Q: Which surface of the target, the transcriptional regulator GcvA from Betaproteobacteria, does this 63-residue minibinder cover? These are the sequences.

Target: MTFRLPPMQALRAFEATARTHSLTKAAEALHVTHGAISHQIKALEEDIGVRLVERAGRGIRLTDEGERFAARVRGALAELAEAVREVAERTNPRQLRVSVVPSFAARWLIPRIGRFFAAHPDIDLDVRANNAYVDFNRDDADVAIRYGLGSWPGVIAEHVLDEVHFPVCSPRFAQGRLPERPEELSRHTLLRSEGEAWKPWFEAVGLDWPEPTRGPMFSDTAHTMQAAVDGQGIALARSTLLGSDVHNGLLVRLFDISVPGNRKYYLAYPPRLANSPKLALFRQWVLAEIAAEPSVPARGKGGRRAAPGTQARKRK

Starting binder: MRKIRPDDETGGIHLVSGRLSPDPADRAAFRAELEAAAERVRGTSAAELLTPENIEALVDAFS

The predicted pose of the binder on its target:
């Protein structure tokens, strides 16, 4: 048995009202009168037999069922809008819209982007570098590179790059007398990040130390790494944010121990784009670039003479 | 088309790519645009996107 679909006008009026929380703003958004919006919502409620909106003081709010229904209607309308765009126009047939967190864009993507254009000269990338969560139901991007736990509702998320953590500092830190053993960290300023804790690294090297409560605190690990470049202390680096800092001698890696991060990088896209040829080419390029790069730099020695080799192995 | 602008909704940056001509004047003009954009975003979280190193990577990528 199939149910009868409500009129599109009524669904649009309800969604606009849900989004704006105002019949007046919904009317403005749809270029109709306030009365038309009110009539359409009332007709929708009568058609489905469910109250979706209610008075809230002098304004309006959604019922619990209204909230759930609005979410589903918004998704459905976004799908229809995309379908129309695909059929009706070729406004940007070569464009792939990519959303990337800013630090990864700056430190990983932009330095490599020329190789993508060399391999795929017929694809134009539209890169939006911001911290906003991409809502593919609002058609804000075709694909995203995100840092997280890999579980986003309604999205295909493919793990593409691990994150590892290890201490770094300026080679000039402590007048070049860099710590040689993990327990020496207690003598130095440890830079702190809201995003990554020190304690897992302490545990990995056998230190039963609490999370540091002193030292500068930063909201973003990239800021802790810049502070380390400036000589302000020792940072717990994210391997993917190093850029050229180690190769350029701005940072040195301390000790031979790294720890995996809980958050990783994912290529994320809506299921409707799973078979997009442009997305497949971008995905393949990202994976190839990652496969071609070493993930962790060699330990720095701070200008000391090399010790006789204990090359044999390494388990880290 | 080559545009670099703040994203007012997110506080990030929006880079829209297109290819440069091989003309050295077009490279210089694009570099100047990127340098001007870097000045506009100085002091924000977007500033690291437009370091001198990344500006050169972008100029080379679109040439």
């Amino acid at each position: 048995m199939t149910f009868r679909l409500p009129p599109m006008q009524a669904l649009r009026a309800f969604e606009a009202t849900a989004r704006t929380h105002s019949l007046t703003k919904a009317a403005e958004a749809l270029h109709v009168t306030h009365g038309a919006i009110s009539h359409q919502i009332k007709a929708l409620e009568e058609d489905i037999g469910v109250r979706l909106v209610e008075r809230a003081g002098r304004g309006i709010r959604l019922t619990d069922e209204g909230e759930r229904f609005a979410a589903r209607v918004r998704g459905a309308l976004a799908e229809l809008a995309e379908a129309v765009r695909e059929v009706a126009e070729r406004t940007n047939p070569r464009q792939l819209r990519v959303s990337v967190v800013p630090s990864f864009a700056a430190r990983w993507l932009i330095p490599r982007i020329g190789r993508f254009f060399a391999a795929h000269p017929d694809i134009d990338l539209d890169v939006r570098a911001n911290n906003a969560y991409v809502d593919f139901n609002r058609d804000d991007a075709d694909v995203a590179i995100r840092y997280g736990l890999g579980s986003w509702p309604g999205v295909i998320a493919e793990h593409v790059l691990d994150e590892v953590h290890f201490p770094v500092c300026s080679p000039r830190f402590a007048q070049g007398r860099l710590p040689e053993r993990p327990e020496e960290l207690s003598r130095h300023t440890l830079l702190r990040s809201e995003g990554e804790a020190w304690k897992p690294w302490f545990e990995a090297v056998g230190l039963d130390w609490p999370e540091p409560t002193r030292g500068p605190m930063f909201s973003d690990t990239a800021h802790t790494m810049q502070a380390a470049v400036d000589g302000q202390g020792i940072a717990l680096a994210r391997s993917t944010l190093l850029g050229s800092d180690v190769h350029n001698g701005l940072l040195v890696r301390l000790f031979d121990i790294s720890v995996p991060g809980n958050r990783k990088y994912y290529l994320a896209y809506p299921p409707r784009l799973a078979n997009s040829p442009k997305l497949a080419l971008f995905r393949q390029w990202v994976l190839a670039e990652i496969a071609a790069e070493p993930s962790v730099p060699a330990r720095g020695k701070g200008g000391r003479r090399a010790a006789p080799g204990t090359q044999a192995r390494k388990r880290k | 088309m080559r545009k670099i602008r703040p994203d007012d909704e997110t506080g990030g940056i929006h880079l829209v790519s297109g290819r440069l001509s091989p003309d050295p004047a077009d490279r210089a003009a694009f570099r100047a645009e990127l340098e001007a954009a870097a000045e506009r975003v100085r002091g924000t979280s977007a500033a690291e996107l437009l370091t001198p190193e990344n500006i050169e990577a972008l100029v080379d990528a679109f040439s």

A: It covers a helical patch, including the target's A106, I110 and F117, and the neighboring strand around D124 to A129. The binder's second strand pairs with that strand, while its second and third helices rest on the patch. Every structure and every effect on binding discussed here is computed, not measured. Each design is compared with its parent, the best design up to that point.

Q: What does I13→V + L49→A do? Binder I13 grazes the target strand, and L49, in the second helix, lies against target A105, A106, I110 and A129.

A: Predicted binding is much weaker, and the starting design remains the parent. No reliable bound arrangement emerges. Both mutations remove hydrophobic bulk, which may leave the interface underfilled, but their effects cannot be separated.

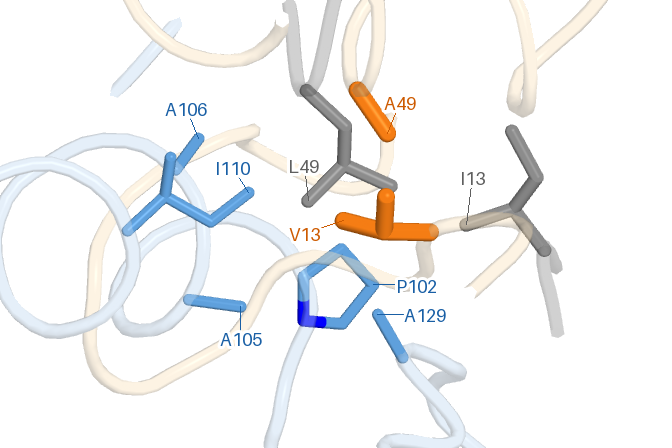
I13→V + L49→A, overlaid on the parent's pose near target A105, A106, I110 and A129, with old side chains gray, new ones orange and target residues blue. Here and below, any dashes link polar atoms that lie close in one sampled model; only those that persist from model to model count as bonds in the text.

Q: And P6→I? This proline, in the binder's first strand, has no lasting contact with the target.

A: The mutation is predicted to be beneficial, and this design becomes the parent. I6 makes no lasting contact either, though binder N54 gains target P111 and L49 loses I110. The contacts do not explain the gain; isoleucine may simply suit a strand better than proline does.

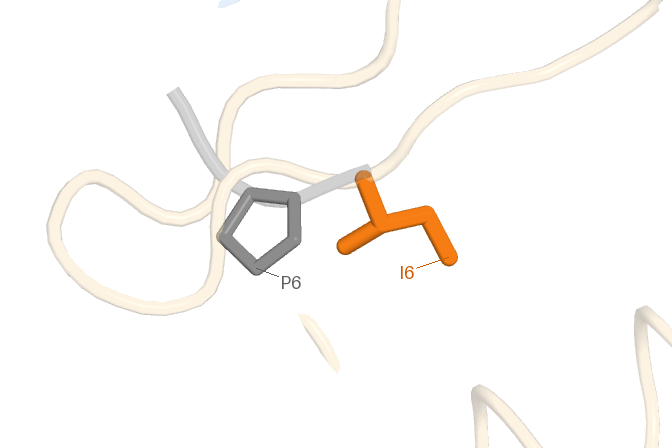
P6→I, with the old binder overlaid on the new pose and no target residue near enough to draw.

Q: How about A57→S + L58→Y in the third helix? Binder A57 touches target P111, and L58 touches I110.

A: This is a poorer predicted binder, so neither mutation is kept. Both new residues contact I110, and binder N54 loses P111. Polar hydroxyls and a bulky ring may fit this nonpolar patch less well.

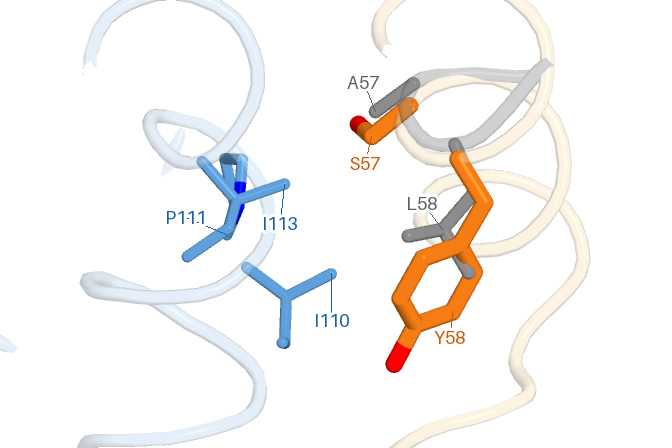
A57→S + L58→Y beside target I110, P111 and I113.

Q: What about L58→A alone, at that same contact with target I110?

A: It is predicted to destabilize the complex severely and is dropped. The binder has no dependable pose. As the only mutation, it shows that position 58 matters, probably because alanine is too short to cover I110.

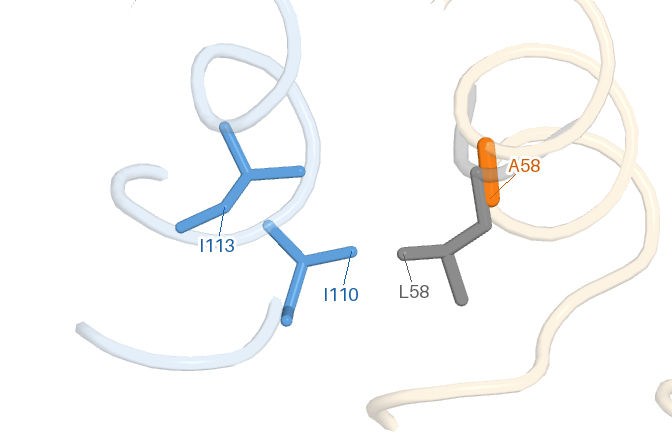
L58→A, overlaid on the parent's pose near target I110 and I113.

Q: Take H14→W + N54→G + L58→V. Binder H14 hydrogen-bonds to target D126. N54 bonds to the backbone of A106 and touches I110 and P111, while L58 rests on I110.

A: Together they are predicted to diminish binding, and the parent stands. W14 spreads across target R97, D126 to R128, D140 and A141, and V58 retains I110, but G54 loses its hold. The pose shifts: the backbone bonds of binder I13 and L15 move from target V127 and L125 to A129 and V127. The tryptophan's added contacts apparently cannot offset the other changes.

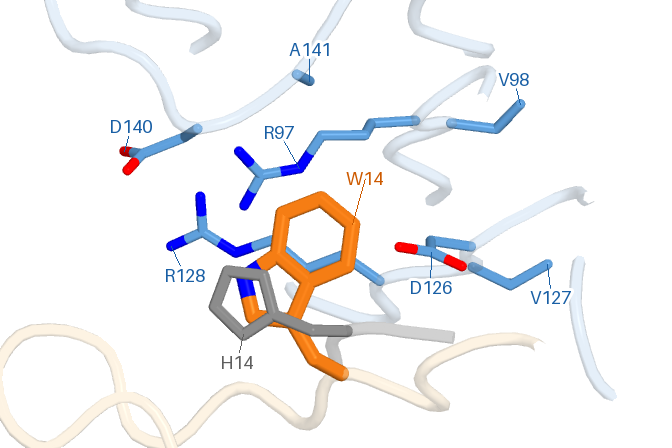
H14→W, with the old binder overlaid on the new pose, among target residues including R97, D126, R128 and D140.

Q: What happens with I13→L + E48→A? Binder I13 pairs through its backbone with target V127, and E48, in the second helix, only brushes A106.

A: Predicted binding is stronger, and both mutations pass into the new parent. L13 keeps the backbone bond, and A48 settles against target P102. Binder L49 trades A105 and A106 for I110 and V127, while H14 loses its packing against D126. Replacing a charged side chain with a small nonpolar one may let the helix seat better, though leucine could contribute too.

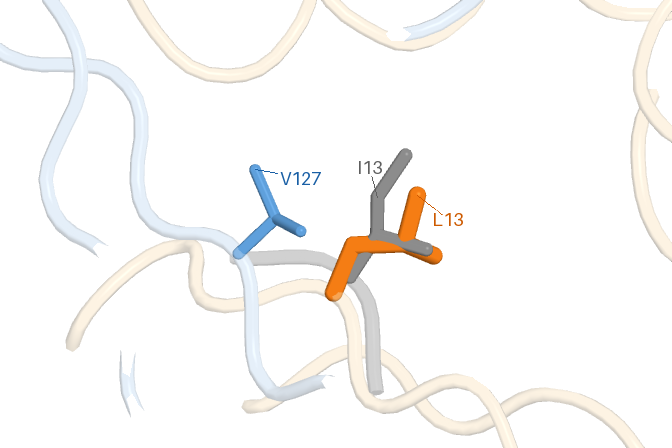
I13→L beside target V127.

Q: And L49→M + L58→Y + A61→I? Binder L49 now touches target I110, V127 and A129, L58 touches I110, and A61 skims I113 and G114.

A: The combination is predicted to be strongly deleterious and is discarded. No trustworthy pose is found. Longer or bulkier side chains may crowd the helical patch, but no single one can be blamed.

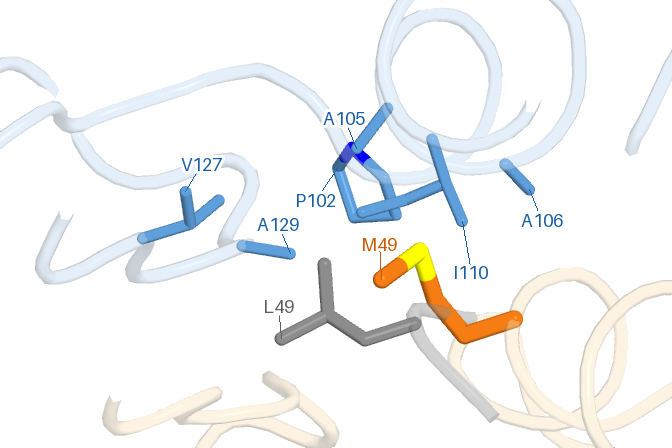
L49→M near target residues including I110, V127 and A129.

Q: What of H14→F + L15→I + V16→R? Binder H14 now hydrogen-bonds to target Q95, L15 touches F117 and pairs with the L125 backbone, and V16 lies against D124.

A: These are predicted to stabilize the complex, so all three are carried forward. F14 lies against Q95 and D124, I15 preserves the leucine's contacts, and R16 touches D124. Isoleucine favors strands, and arginine complements the aspartate's charge, although no salt bridge appears. Any of the mutations could account for the gain.

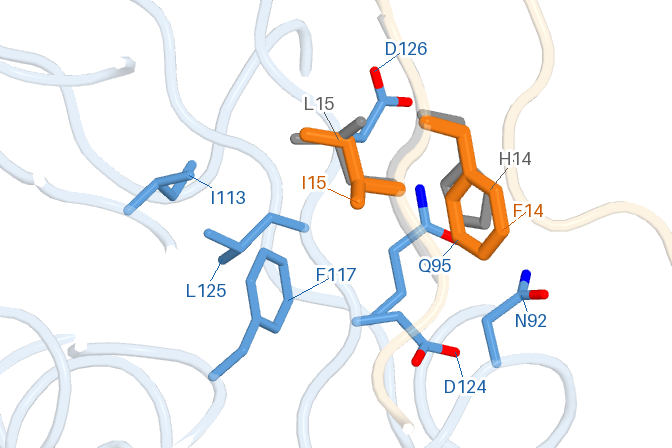
H14→F + L15→I near target residues including Q95, F117, D124 and L125.

Q: How does T10→Q + F14→R + R16→Q fare? Binder T10 sits against target R128, F14 against Q95 and D124, and R16 against D124.

A: It is a far poorer predicted binder, and the parent is retained. Q10 hydrogen-bonds to R128, and Q16 still touches D124. R14 forms a salt bridge with D126 but also approaches the positive R128, while binder L49 loses V127. Repulsion and the loss of the aromatic ring may outweigh the new polar bonds.

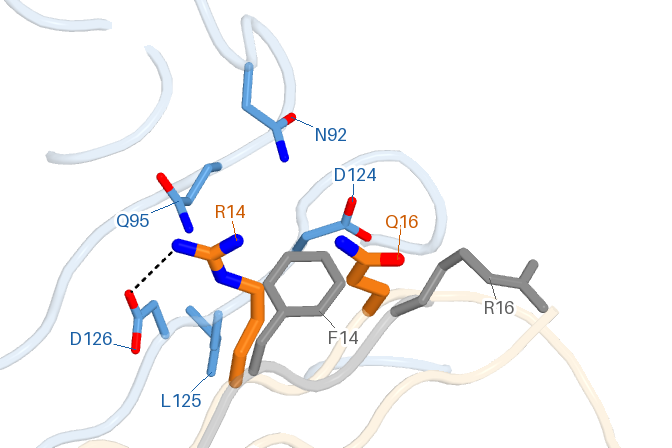
F14→R + R16→Q near target residues including Q95, D124 and D126.

Q: Consider L13→W + S17→I. Binder L13 pairs with target V127. S17, in the loop after the strand, hydrogen-bonds to R94, D124 and the P121 backbone, and touches F117 and P121.

A: Predicted binding falls sharply, so the pair is not adopted. The binder takes a different pose, with W13 pairing to A129, and I17 pairing to L125 while touching F117. Isoleucine cannot make the serine hydroxyl's bonds, and tryptophan may be too large for the earlier arrangement.

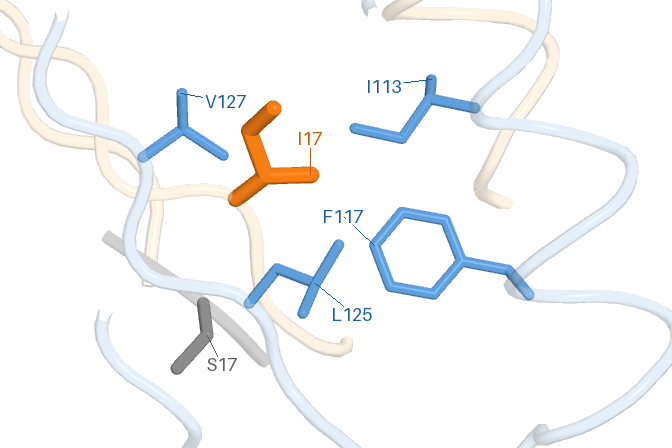
S17→I, with the old binder overlaid on the new pose, near target I113, F117, L125 and V127.

Q: What about L13→W + L49→W + N54→R? In the parent, L13 pairs with target V127, L49 touches I110, V127 and A129, and N54 bonds to the A106 backbone beside I110 and P111.

A: They are predicted to destabilize the complex greatly, and none is kept. The bound position becomes uncertain. All three enlarge residues at the interface, so crowding is a plausible cause.

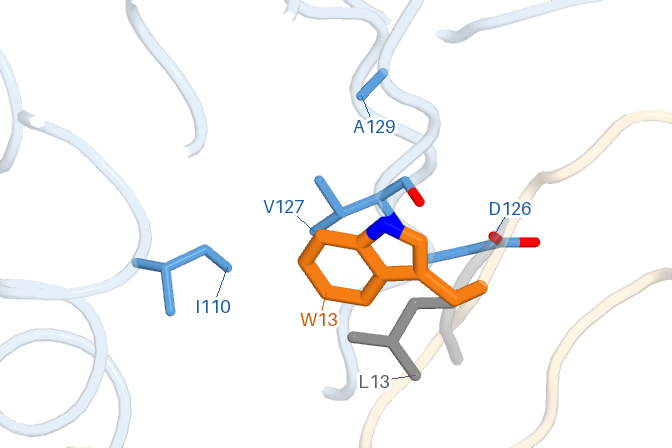
L13→W, overlaid on the parent's pose near target I110, D126, V127 and A129.

Q: And R16→P + A61→I? Binder R16 contacts target D124, while A61 scarcely reaches G114.

A: This design is predicted to diminish binding substantially and is set aside. P16 only grazes F117 and D124, and binder S17 gains I123. I61 reaches F117, but binder F62 loses it. Proline may distort the end of the strand, and isoleucine may merely displace an existing hydrophobic contact.

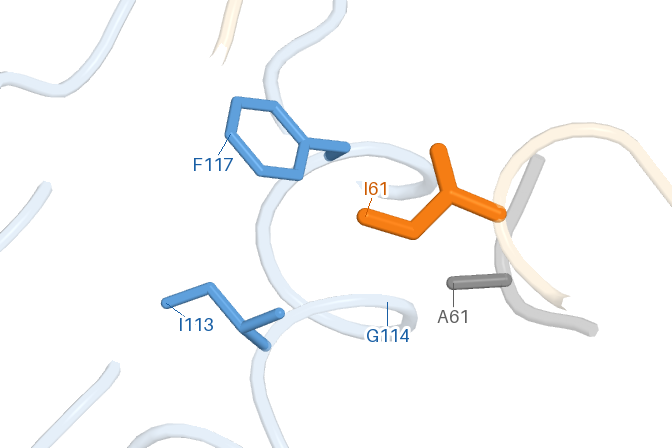
A61→I beside target I113, G114 and F117.

Q: What comes of T10→D + S17→Q + L49→M? Binder T10 touches target R128, S17 bonds to R94, P121 and D124, and L49 meets I110, V127 and A129.

A: Predicted binding is much weaker, leaving the parent unchanged. D10 hardly reaches R128, though binder D7 forms a salt bridge with it. M49 keeps the leucine's contacts and adds A105. Q17 bonds to the F117 backbone and keeps its own backbone bond to D124, but the serine's other hydrogen bonds disappear. That loss is a possible cause, though it is not isolated.

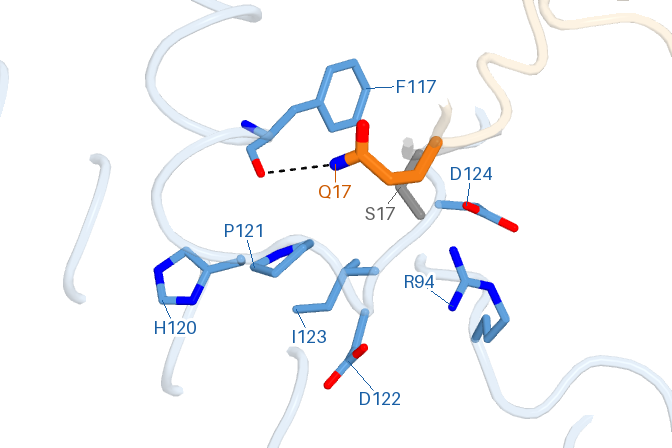
S17→Q near target residues including R94, F117, P121 and D124.

Q: What does L13→R do by itself? The leucine's contact is its backbone bond to target V127.

A: It is predicted to be highly deleterious and is not retained. The pose changes, and R13 has no persistent target contact. The side chain therefore matters even where the bond uses the backbone, perhaps because a medium-sized hydrophobic residue holds the strand in place.

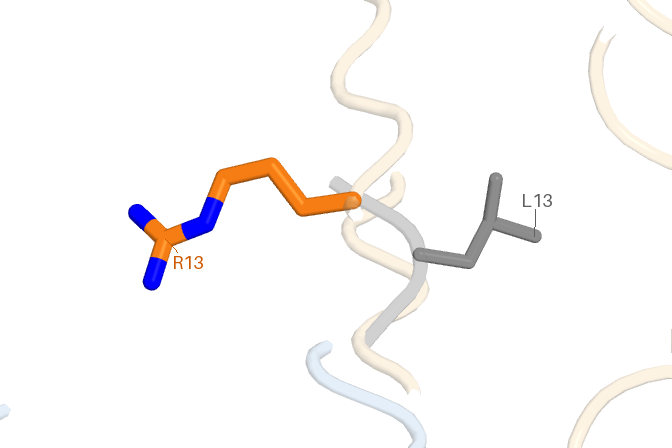
L13→R, with the old binder overlaid on the new pose and no target residue within drawing range.

Q: And F14→Y, where the binder's ring lies against target Q95 and D124?

A: This is predicted to be essentially neutral, so the parent keeps phenylalanine. Y14 preserves both contacts and adds a hydrogen bond to D124. That bond may only repay the cost of removing water from the polar groups.

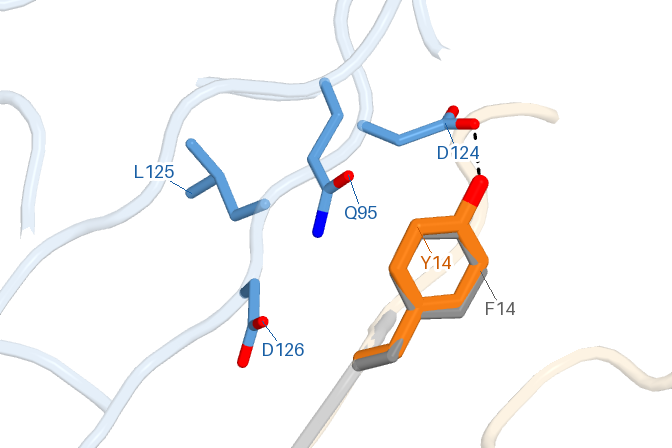
F14→Y beside target Q95, D124, L125 and D126.

Q: How about S17→I + A57→F? Binder S17 bonds to target R94, P121 and D124, and A57 lightly touches I110 and P111.

A: The result is a much poorer predicted binder, and the parent stays. F57 presses on I110 and P111, while I17 contacts I113, F117 and V127 and pairs with L125. The strand slides, taking binder L13 to A129 and I15 to V127. Both designs with I17 show it pairing with L125, suggesting that serine helps set the strand's alignment.

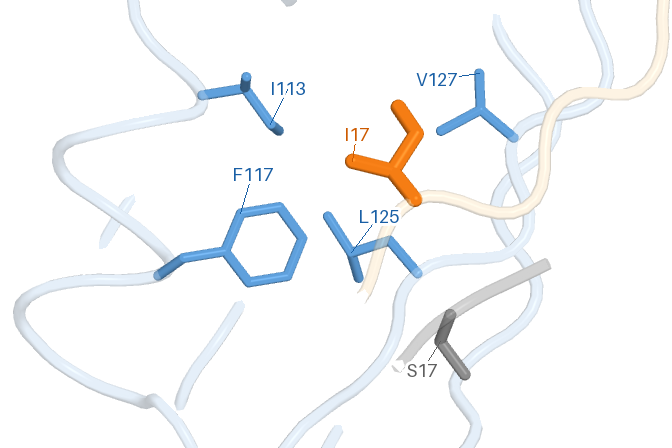
S17→I, with the old binder overlaid on the new pose, beside target I113, F117, L125 and V127.

Q: Which design is best overall?

A: The one carrying P6→I + I13→L + H14→F + L15→I + V16→R + E48→A. Its predicted binding is far stronger than the starting design's, and its interface is modelled with confidence.

Final binder: MRKIRIDDETGGLFIRSGRLSPDPADRAAFRAELEAAAERVRGTSAAALLTPENIEALVDAFS

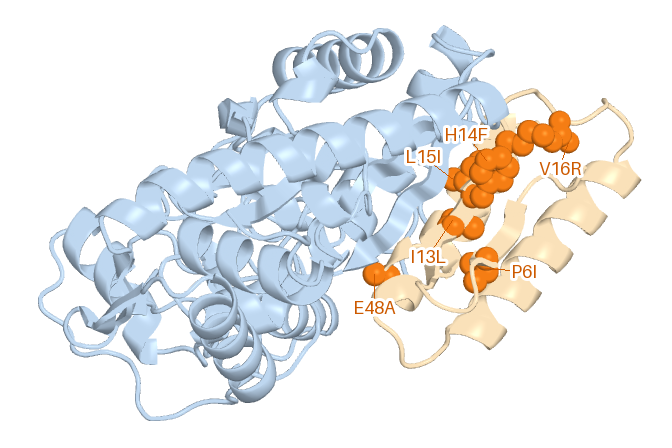
The whole final complex, with the target pale blue, the binder pale orange and side chains that differ from the start as orange spheres.

Q: What does this target want from a binder?

A: The predictions favor a strand paired with target V127 and L125 through medium-sized aliphatic residues at binder positions 13 and 15. They favor phenylalanine or tyrosine at 14, against Q95 and D124, and a serine at 17 that bonds to R94, P121 and D124. Arginine at 16 and isoleucine at 6 accompany these.

On the binder's helices, they favor a small A48 against target P102, leucines at 49 and 58 around I110, N54 bonding to the A106 backbone, and F62 on F117.

They disfavor arginine at 13 and alanine at 58 most clearly. With evidence only from combined mutations, they also argue against replacing S17, shrinking L49, putting arginine at 14 or proline at 16, and adding bulk at 13, 49, 57, 58 or 61. Extra contacts alone do not ensure stronger predicted binding, especially when the strand slips out of alignment.